# Editing a minibinder against PaaI

The target is acyl-coenzyme A thioesterase PaaI.

Target sequence: MMQHDGFSKWLGIEIIEIKEGYSKIKMKIRAEMVNGFGIIHGGIAFSLADSAFAFACNNRNVLSVALDTSINFIKPIHIGDELTAEAKELHNGKSTGLYHISISNQNNHEVAVFKGLCYRTDKKLIEK

Starting binder sequence: MRLLGKATDEEGNEIILFRKENGDFIVELFDPDRRMRRYELTKGTLALFYLWALEREEVLRANPDLQAAFEEAIN

All structures and binding outcomes here are computer predictions rather than measurements.

## Trial 1: K6R/W52Y

Modeling suggested that, upon K6R/W52Y, the binder gained affinity for the target. In the binder's first helix, Trp52 had rested against target Ile15 and Phe55. Tyr52 kept both contacts and added a hydrogen bond to the backbone of Ile15. Binder position 6, in the first strand, made no lasting target contact as lysine or arginine. Tyrosine, a ring with a polar tip, offered a plausible explanation, although neither edit was tested alone. This design became the template for subsequent edits.

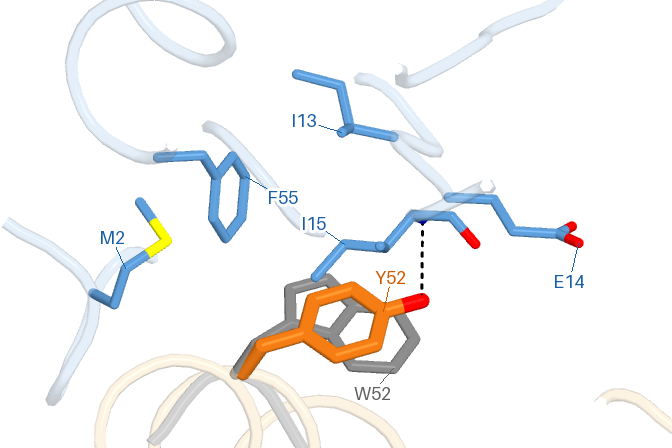
W52Y, with the old side chain in gray, the new one in orange, and target residues including Ile13, Ile15 and Phe55 in blue. In every panel, a dashed line is a polar contact in that particular model; the discussion ignores those that don't recur across predictions.

## Trial 2: T45R

Following T45R, the complex showed severely impaired binding in the prediction. Thr45, in the binder's first helix, had nestled among target Ile18, Lys19, Glu20 and Asn59, sharing a backbone-to-backbone hydrogen bond with Asn59. The arginine variant could not be placed reliably on the target. Backbones that approach this closely may leave little room for a long, charged side chain. The template was kept.

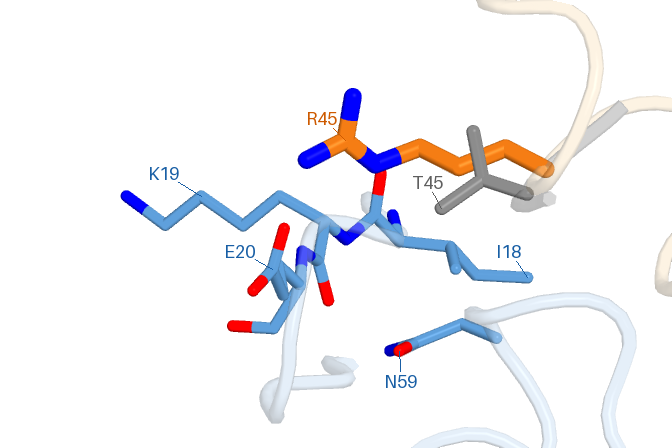
T45R beside target Ile18, Lys19, Glu20 and Asn59.

## Trial 3: L41I/F49Y

The predicted effect of L41I/F49Y was strongly unfavorable for binding. Binder Leu41, in the fourth strand, had leaned on target Ile18, while binder Phe49, in the first helix, only grazed target Ile15 and Ile18. No trustworthy bound structure emerged. Moving a side-chain branch or adding a hydroxyl beside these nonpolar residues may have spoiled the fit, but the two effects could not be separated. Neither edit was retained.

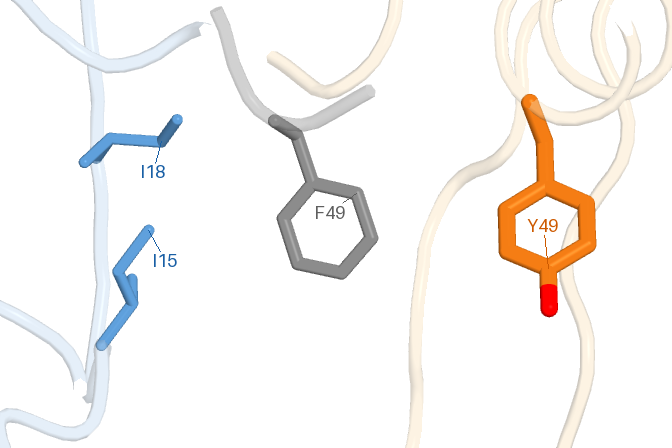
F49Y overlaid on the earlier design's pose, near target Ile15 and Ile18.

## Trial 4: T45I/L51V

Upon T45I/L51V, the binder lost much of its modeled affinity. Both edits lay in its first helix, where Thr45 had met target Ile18, Lys19, Glu20 and Asn59, and binder Leu51 had covered target Leu125 and Ile126. The variant's placement was uncertain. Isoleucine removed a hydroxyl from a partly polar site, and valine shortened the reach toward a hydrophobic pair, so either could have contributed. The template stood.

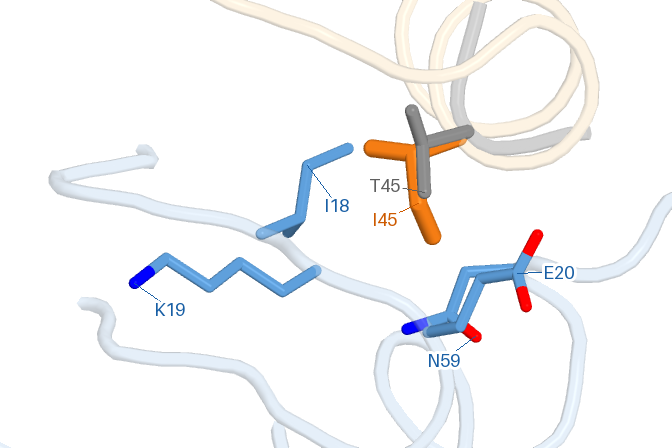
T45I superimposed on the earlier design's pose, with target Ile18, Lys19, Glu20 and Asn59.

## Trial 5: R37N/L51Y

After R37N/L51Y, the complex was predicted to bind far more weakly. Arg37, on the binder's fourth strand, had formed a salt bridge with target Glu14, which neutral asparagine could not reproduce. Tyrosine at binder position 51 put a larger, more polar group where leucine had touched target Leu125 and Ile126. Without a dependable structure, the cost of lost charge could not be distinguished from that of added bulk. Both edits were dropped.

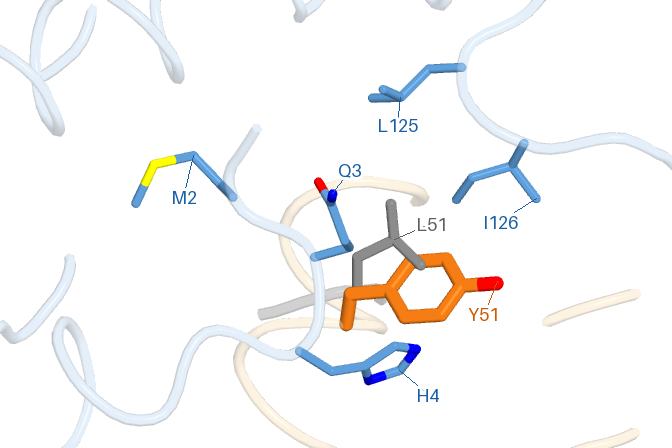
L51Y with target Met2, Gln3, His4, Leu125 and Ile126.

## Trial 6: L48E

L48E was computed to be unfavorable for binding. Leu48, in the binder's first helix, had sat among target Phe55, Asn58, Asn59 and Leu125. Glutamate kept those neighbors and even added a hydrogen bond to Asn58. Stripping water from a carboxylate beside nonpolar side chains is costly, and that cost probably exceeded what the new bond repaid. The template did not change.

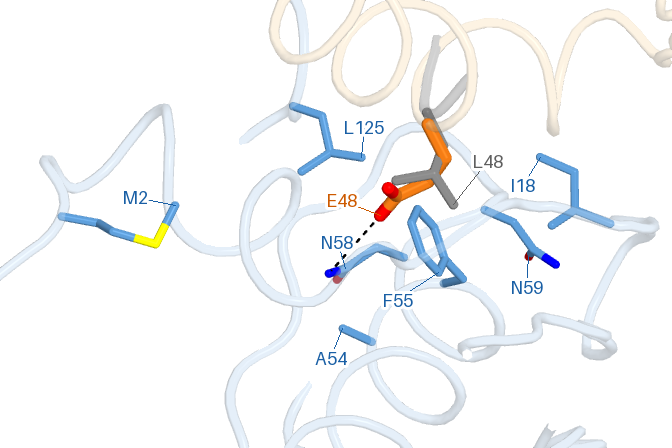
L48E among target residues including Phe55, Asn58, Asn59 and Leu125.

## Trial 7: F49L/Y50W

Modeling indicated a large loss of affinity upon F49L/Y50W. In the binder's first helix, Phe49 had brushed target Ile15 and Ile18, and its neighbor Tyr50 had lain against target Ile126. The variant had no convincing bound arrangement. These modest contacts did not readily explain so large a loss, though reshaping adjacent aromatic residues might have disturbed the binder's own packing. The pair was discarded.

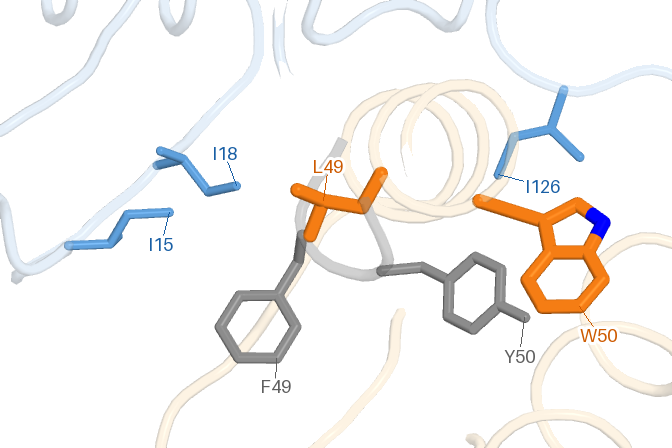
F49L/Y50W laid onto the earlier design's pose, with target Ile15, Ile18 and Ile126.

## Trial 8: L41A/L48D

Following L41A/L48D, predicted binding was greatly impaired. Binder Leu41 had contacted target Ile18, and binder Leu48 had occupied the site lined by target Phe55, Asn58, Asn59 and Leu125. Alanine removed most of one hydrophobic side chain, while aspartate replaced the other with a charge. Both plausibly weakened nonpolar packing, but the new structure was too uncertain to show it. The template remained in place.

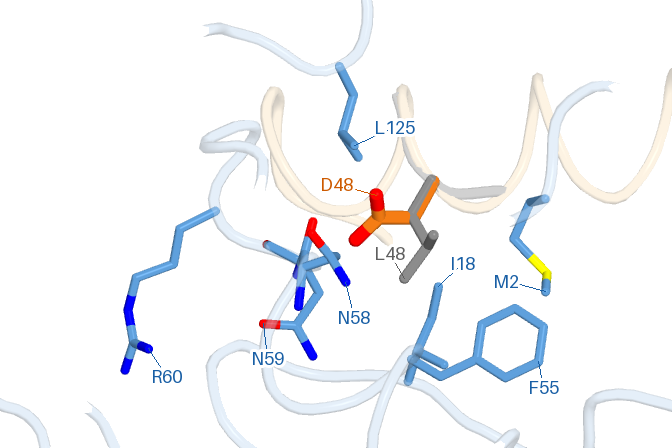
L48D overlaid on the earlier design's pose, near target Ile18, Phe55, Asn58, Asn59 and Leu125.

## Trial 9: R61E

The computed effect of R61E on binding was unfavorable. Arg61, in the binder's second helix, had been close to the likewise positive target Lys9, yet Glu61 found no stable partner. Elsewhere, binder Phe49 settled against target Ile15 and Ile18, but binder Glu55 lost contact with target Asp5, and binder Arg56 lost its hydrogen bond to the backbone of target Ile13. These indirect losses may have outweighed any relief of repulsion. The edit was not kept.

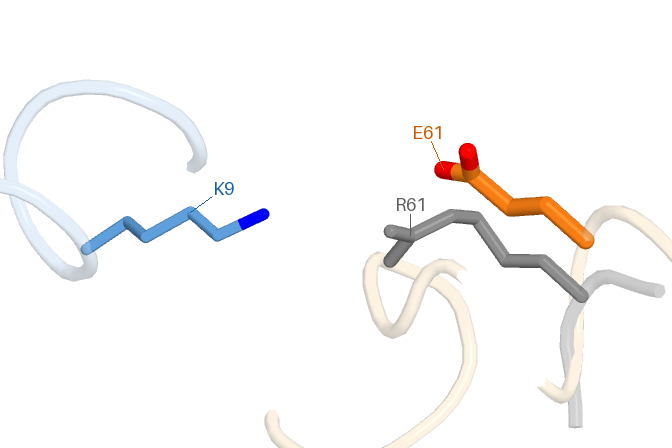
R61E and target Lys9.

## Trial 10: R56I

Upon R56I, the binder was predicted to lose a great deal of affinity. Arg56, in its first helix, had hydrogen-bonded to the backbones of target Ser8 and Ile13 and to the Ser8 side chain, while lying along target Lys9. An isoleucine side chain cannot make such bonds. However, the variant could not be positioned with confidence, so it was unclear whether the missing bonds or isoleucine's particular shape mattered. The template was retained.

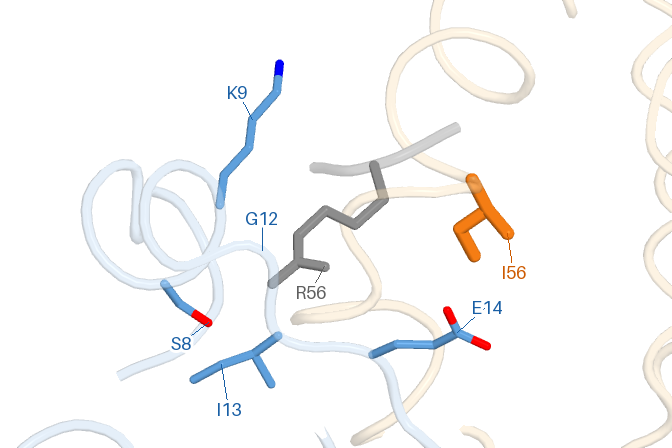
R56I superimposed on the earlier design's pose, near target Ser8, Lys9 and Ile13.

## Trial 11: R56E/N75D

Following R56E/N75D, the modeled complex showed essentially unchanged binding. Binder Glu56 gave up arginine's hydrogen bonds and only skimmed target Ser8 and Lys9. At the binder's C-terminus, Asp75 still touched target Lys128 but lost asparagine's bond to its backbone. Binder Thr45 gained a hydrogen bond to the backbone of target Asn59 while leaving target Lys19, and binder Phe49 gained contact with target Ile18. These shifts, or attraction between the new acids and nearby lysines, may have offset the losses. Arginine thus appeared dispensable in this setting, but the template stayed as it was.

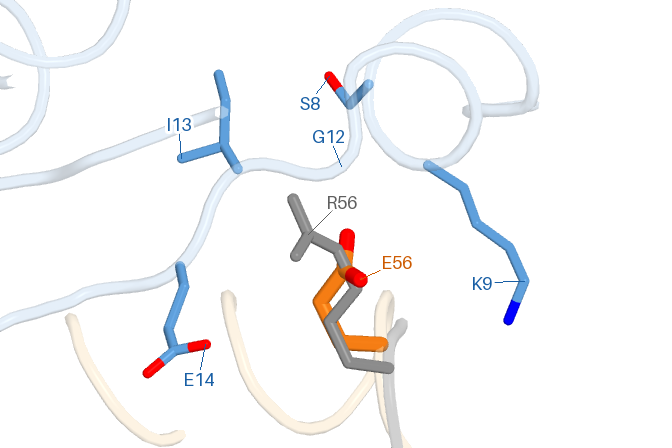
R56E near target Ser8, Lys9 and Ile13.

## Trial 12: L48V

L48V was predicted to be favorable for binding. Binder Val48 kept leucine's contacts with target Phe55, Asn58, Asn59 and Leu125, and binder Phe49 now pressed against target Ile18. The shorter, still hydrophobic side chain may have let the helix seat more snugly. Because this edit was made alone, the gain could be assigned to it, and Val48 entered the template.

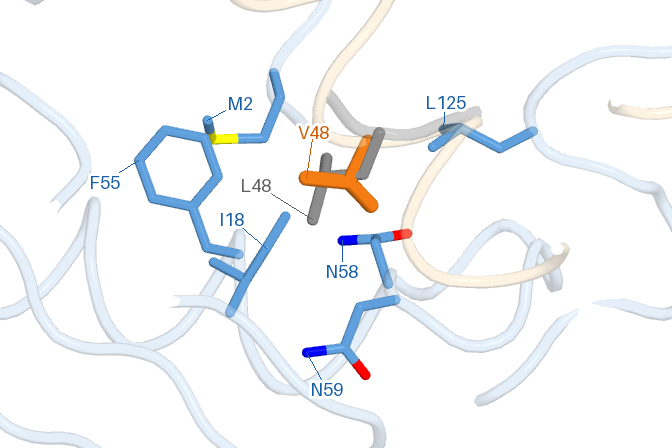
L48V among target Met2, Ile18, Phe55, Asn58, Asn59 and Leu125.

## Trial 13: V48F/N75Y

Modeling suggested that the binder lost affinity upon V48F/N75Y. Binder Phe48 added target Ile18 to valine's partners. Binder Tyr75 kept asparagine's contacts with target Glu127 and Lys128, reached target Ile126 and hydrogen-bonded to the Glu127 backbone. Meanwhile, binder Thr45 gained a bond to the backbone of target Asn59 but parted from target Lys19 and Glu20. The bulky ring at position 48 may have nudged the helix out of its seat, although the terminal edit could also have mattered. Neither was carried forward.

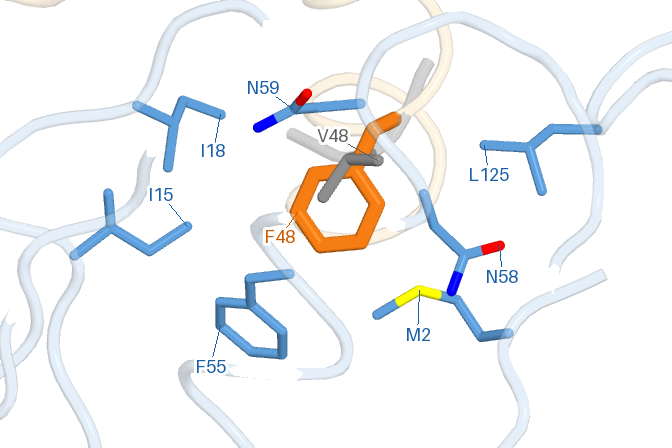
V48F with target residues including Ile18, Phe55, Asn58, Asn59 and Leu125.

## Trial 14: E55P/I74A

After E55P/I74A, computed binding was sharply impaired. Glu55, in the binder's first helix, had touched target Lys9 and the like-charged Asp5 and bonded to the backbone of target Gly6. Proline kept none of this. In the binder's third helix, Ala74 preserved isoleucine's contact with target Ile126 and added a backbone hydrogen bond to target Asn61.

The wider interface shifted too. Binder Ala53 met target Ile15 and binder Glu58 formed a salt bridge with target Lys9, but binder Leu41, Thr42 and Ala47 lost target Ile18, Glu20 and Asn61, respectively. Proline, which lacks a backbone amide hydrogen, may have distorted the helix. Both edits were set aside.

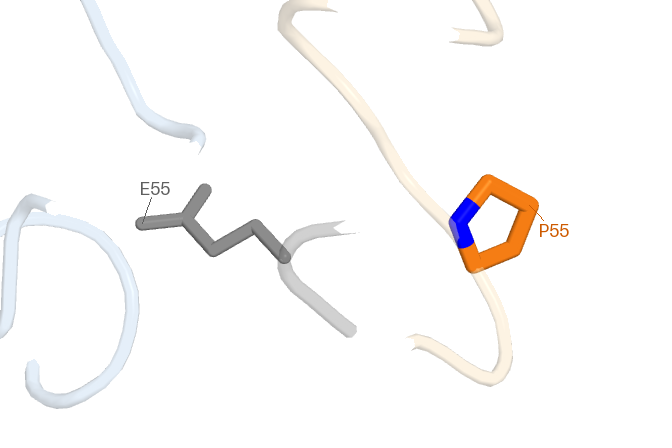
E55P, with the old binder laid onto the new pose and no target residue near enough to draw.

## Trial 15: L51Y/I74L

The modeled effect of L51Y/I74L was unfavorable for binding. Binder Tyr51 kept leucine's contacts with target Leu125 and Ile126, reached target Gln3 and hydrogen-bonded to the Leu125 backbone. Binder Leu74 still met target Ile126, and binder Glu55 gained contact with target Ser8 and a bond to the backbone of target Lys9. However, binder Phe49 left target Ile18, and binder Tyr52 lost its bond to target Ile15. Gains on one side of the helix may have come at the expense of fit on the other. The template was unchanged.

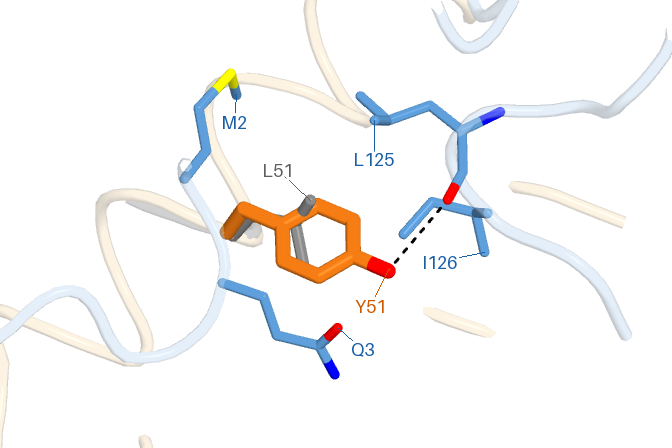
L51Y beside target Met2, Gln3, Leu125 and Ile126.

## Trial 16: E55S/R56Y

Upon E55S/R56Y, the binder's predicted affinity fell steeply. Its Glu55 and Arg56 had together engaged target Asp5, Gly6, Ser8, Lys9 and Ile13, whereas neither replacement held a steady contact. Hydrogen bonds from binder Thr42 to target Glu20 and from binder Tyr52 to target Ile15 also disappeared, as did the contact of binder Phe49 with target Ile18. Releasing both positions at once probably loosened this end of the helix. The edits were not adopted.

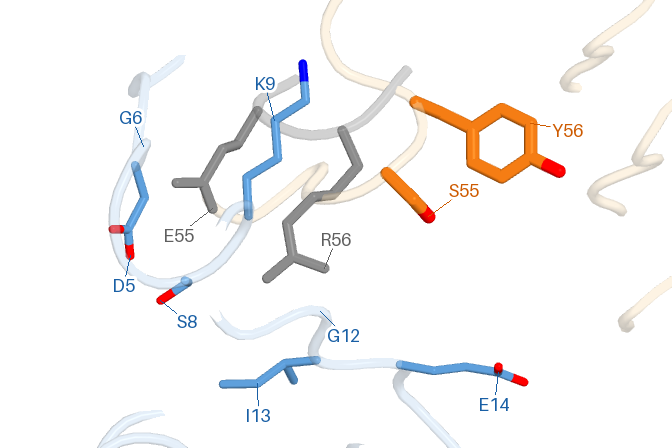
E55S/R56Y near target Asp5, Gly6, Ser8, Lys9 and Ile13.

## Trial 17: R56V/E58P

Following R56V/E58P, the complex showed improved binding in the prediction. Binder Val56 gave up arginine's hydrogen bonds but rested against target Ser8 and Lys9. In the binder's second helix, Pro58 lightly touched target Asp5, where glutamate had made no lasting contact. Binder Tyr52 moved its hydrogen bond from the backbone of target Ile15 to that of Ile13, against which it now also lay, and binder Glu55 gained contact with target Ser8. Binder Thr42 and Phe49 lost their links to target Glu20 and Ile18, respectively.

The pair may have reseated the helix against the target's N-terminal segment. Neither edit could be credited alone, and the contacts did not explain why the similar R56I had fared so differently. Both edits were kept.

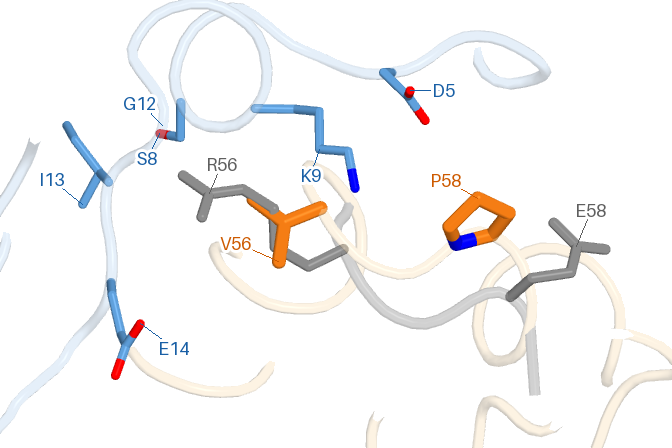
R56V/E58P near target Asp5, Ser8, Lys9 and Ile13.

## The final design and what the target favors

The best design came from trial 17 and carried K6R/L48V/W52Y/R56V/E58P. Its interface was modeled with confidence, and its predicted binding was far better than that of the starting design.

Final binder sequence: MRLLGRATDEEGNEIILFRKENGDFIVELFDPDRRMRRYELTKGTLAVFYLYALEVEPVLRANPDLQAAFEEAIN

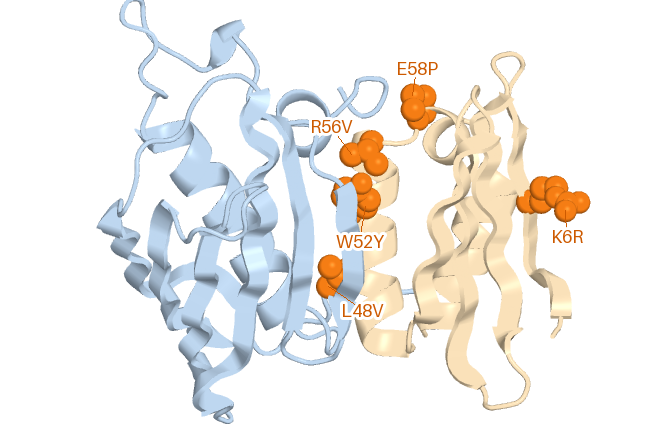
The whole final complex, with the target in pale blue, the binder in pale orange and side chains that differ from the start as orange spheres.

The predictions favored an interface carried by the binder's first helix. Position 48 suited a compact hydrophobic residue facing target Ile18, Phe55, Asn58 and Asn59. Tyrosine at 52 combined packing against target Ile15 and Phe55 with a hydrogen bond to the target's backbone. Small, polar Thr45 held the binder's backbone beside target Asn59, while binder Tyr50, Leu51 and Ile74 covered the hydrophobic patch around target Ile126. Binder Glu55 and Val56, accompanied by Pro58, engaged target Gly6, Ser8 and Lys9.

The binder's fourth strand supported this helix, with Tyr39 and Leu41 against target Ile15 and Ile18. Positive side chains completed the modeled interface: binder Arg35 and Arg37 paired with target Glu14, and binder Arg61 with target Asp5.

Single edits argued against glutamate at binder positions 48 and 61, arginine at 45 and isoleucine at 56. With less certainty, because the edits came in pairs, the predictions also disfavored a large ring at 48, replacing binder Arg37, Leu41, Phe49, Tyr50 or Leu51, and giving up the contacts at 55. They did not reliably reward added hydrogen bonds or bulk, and appeared to favor side chains that let the whole helix sit closely on the target.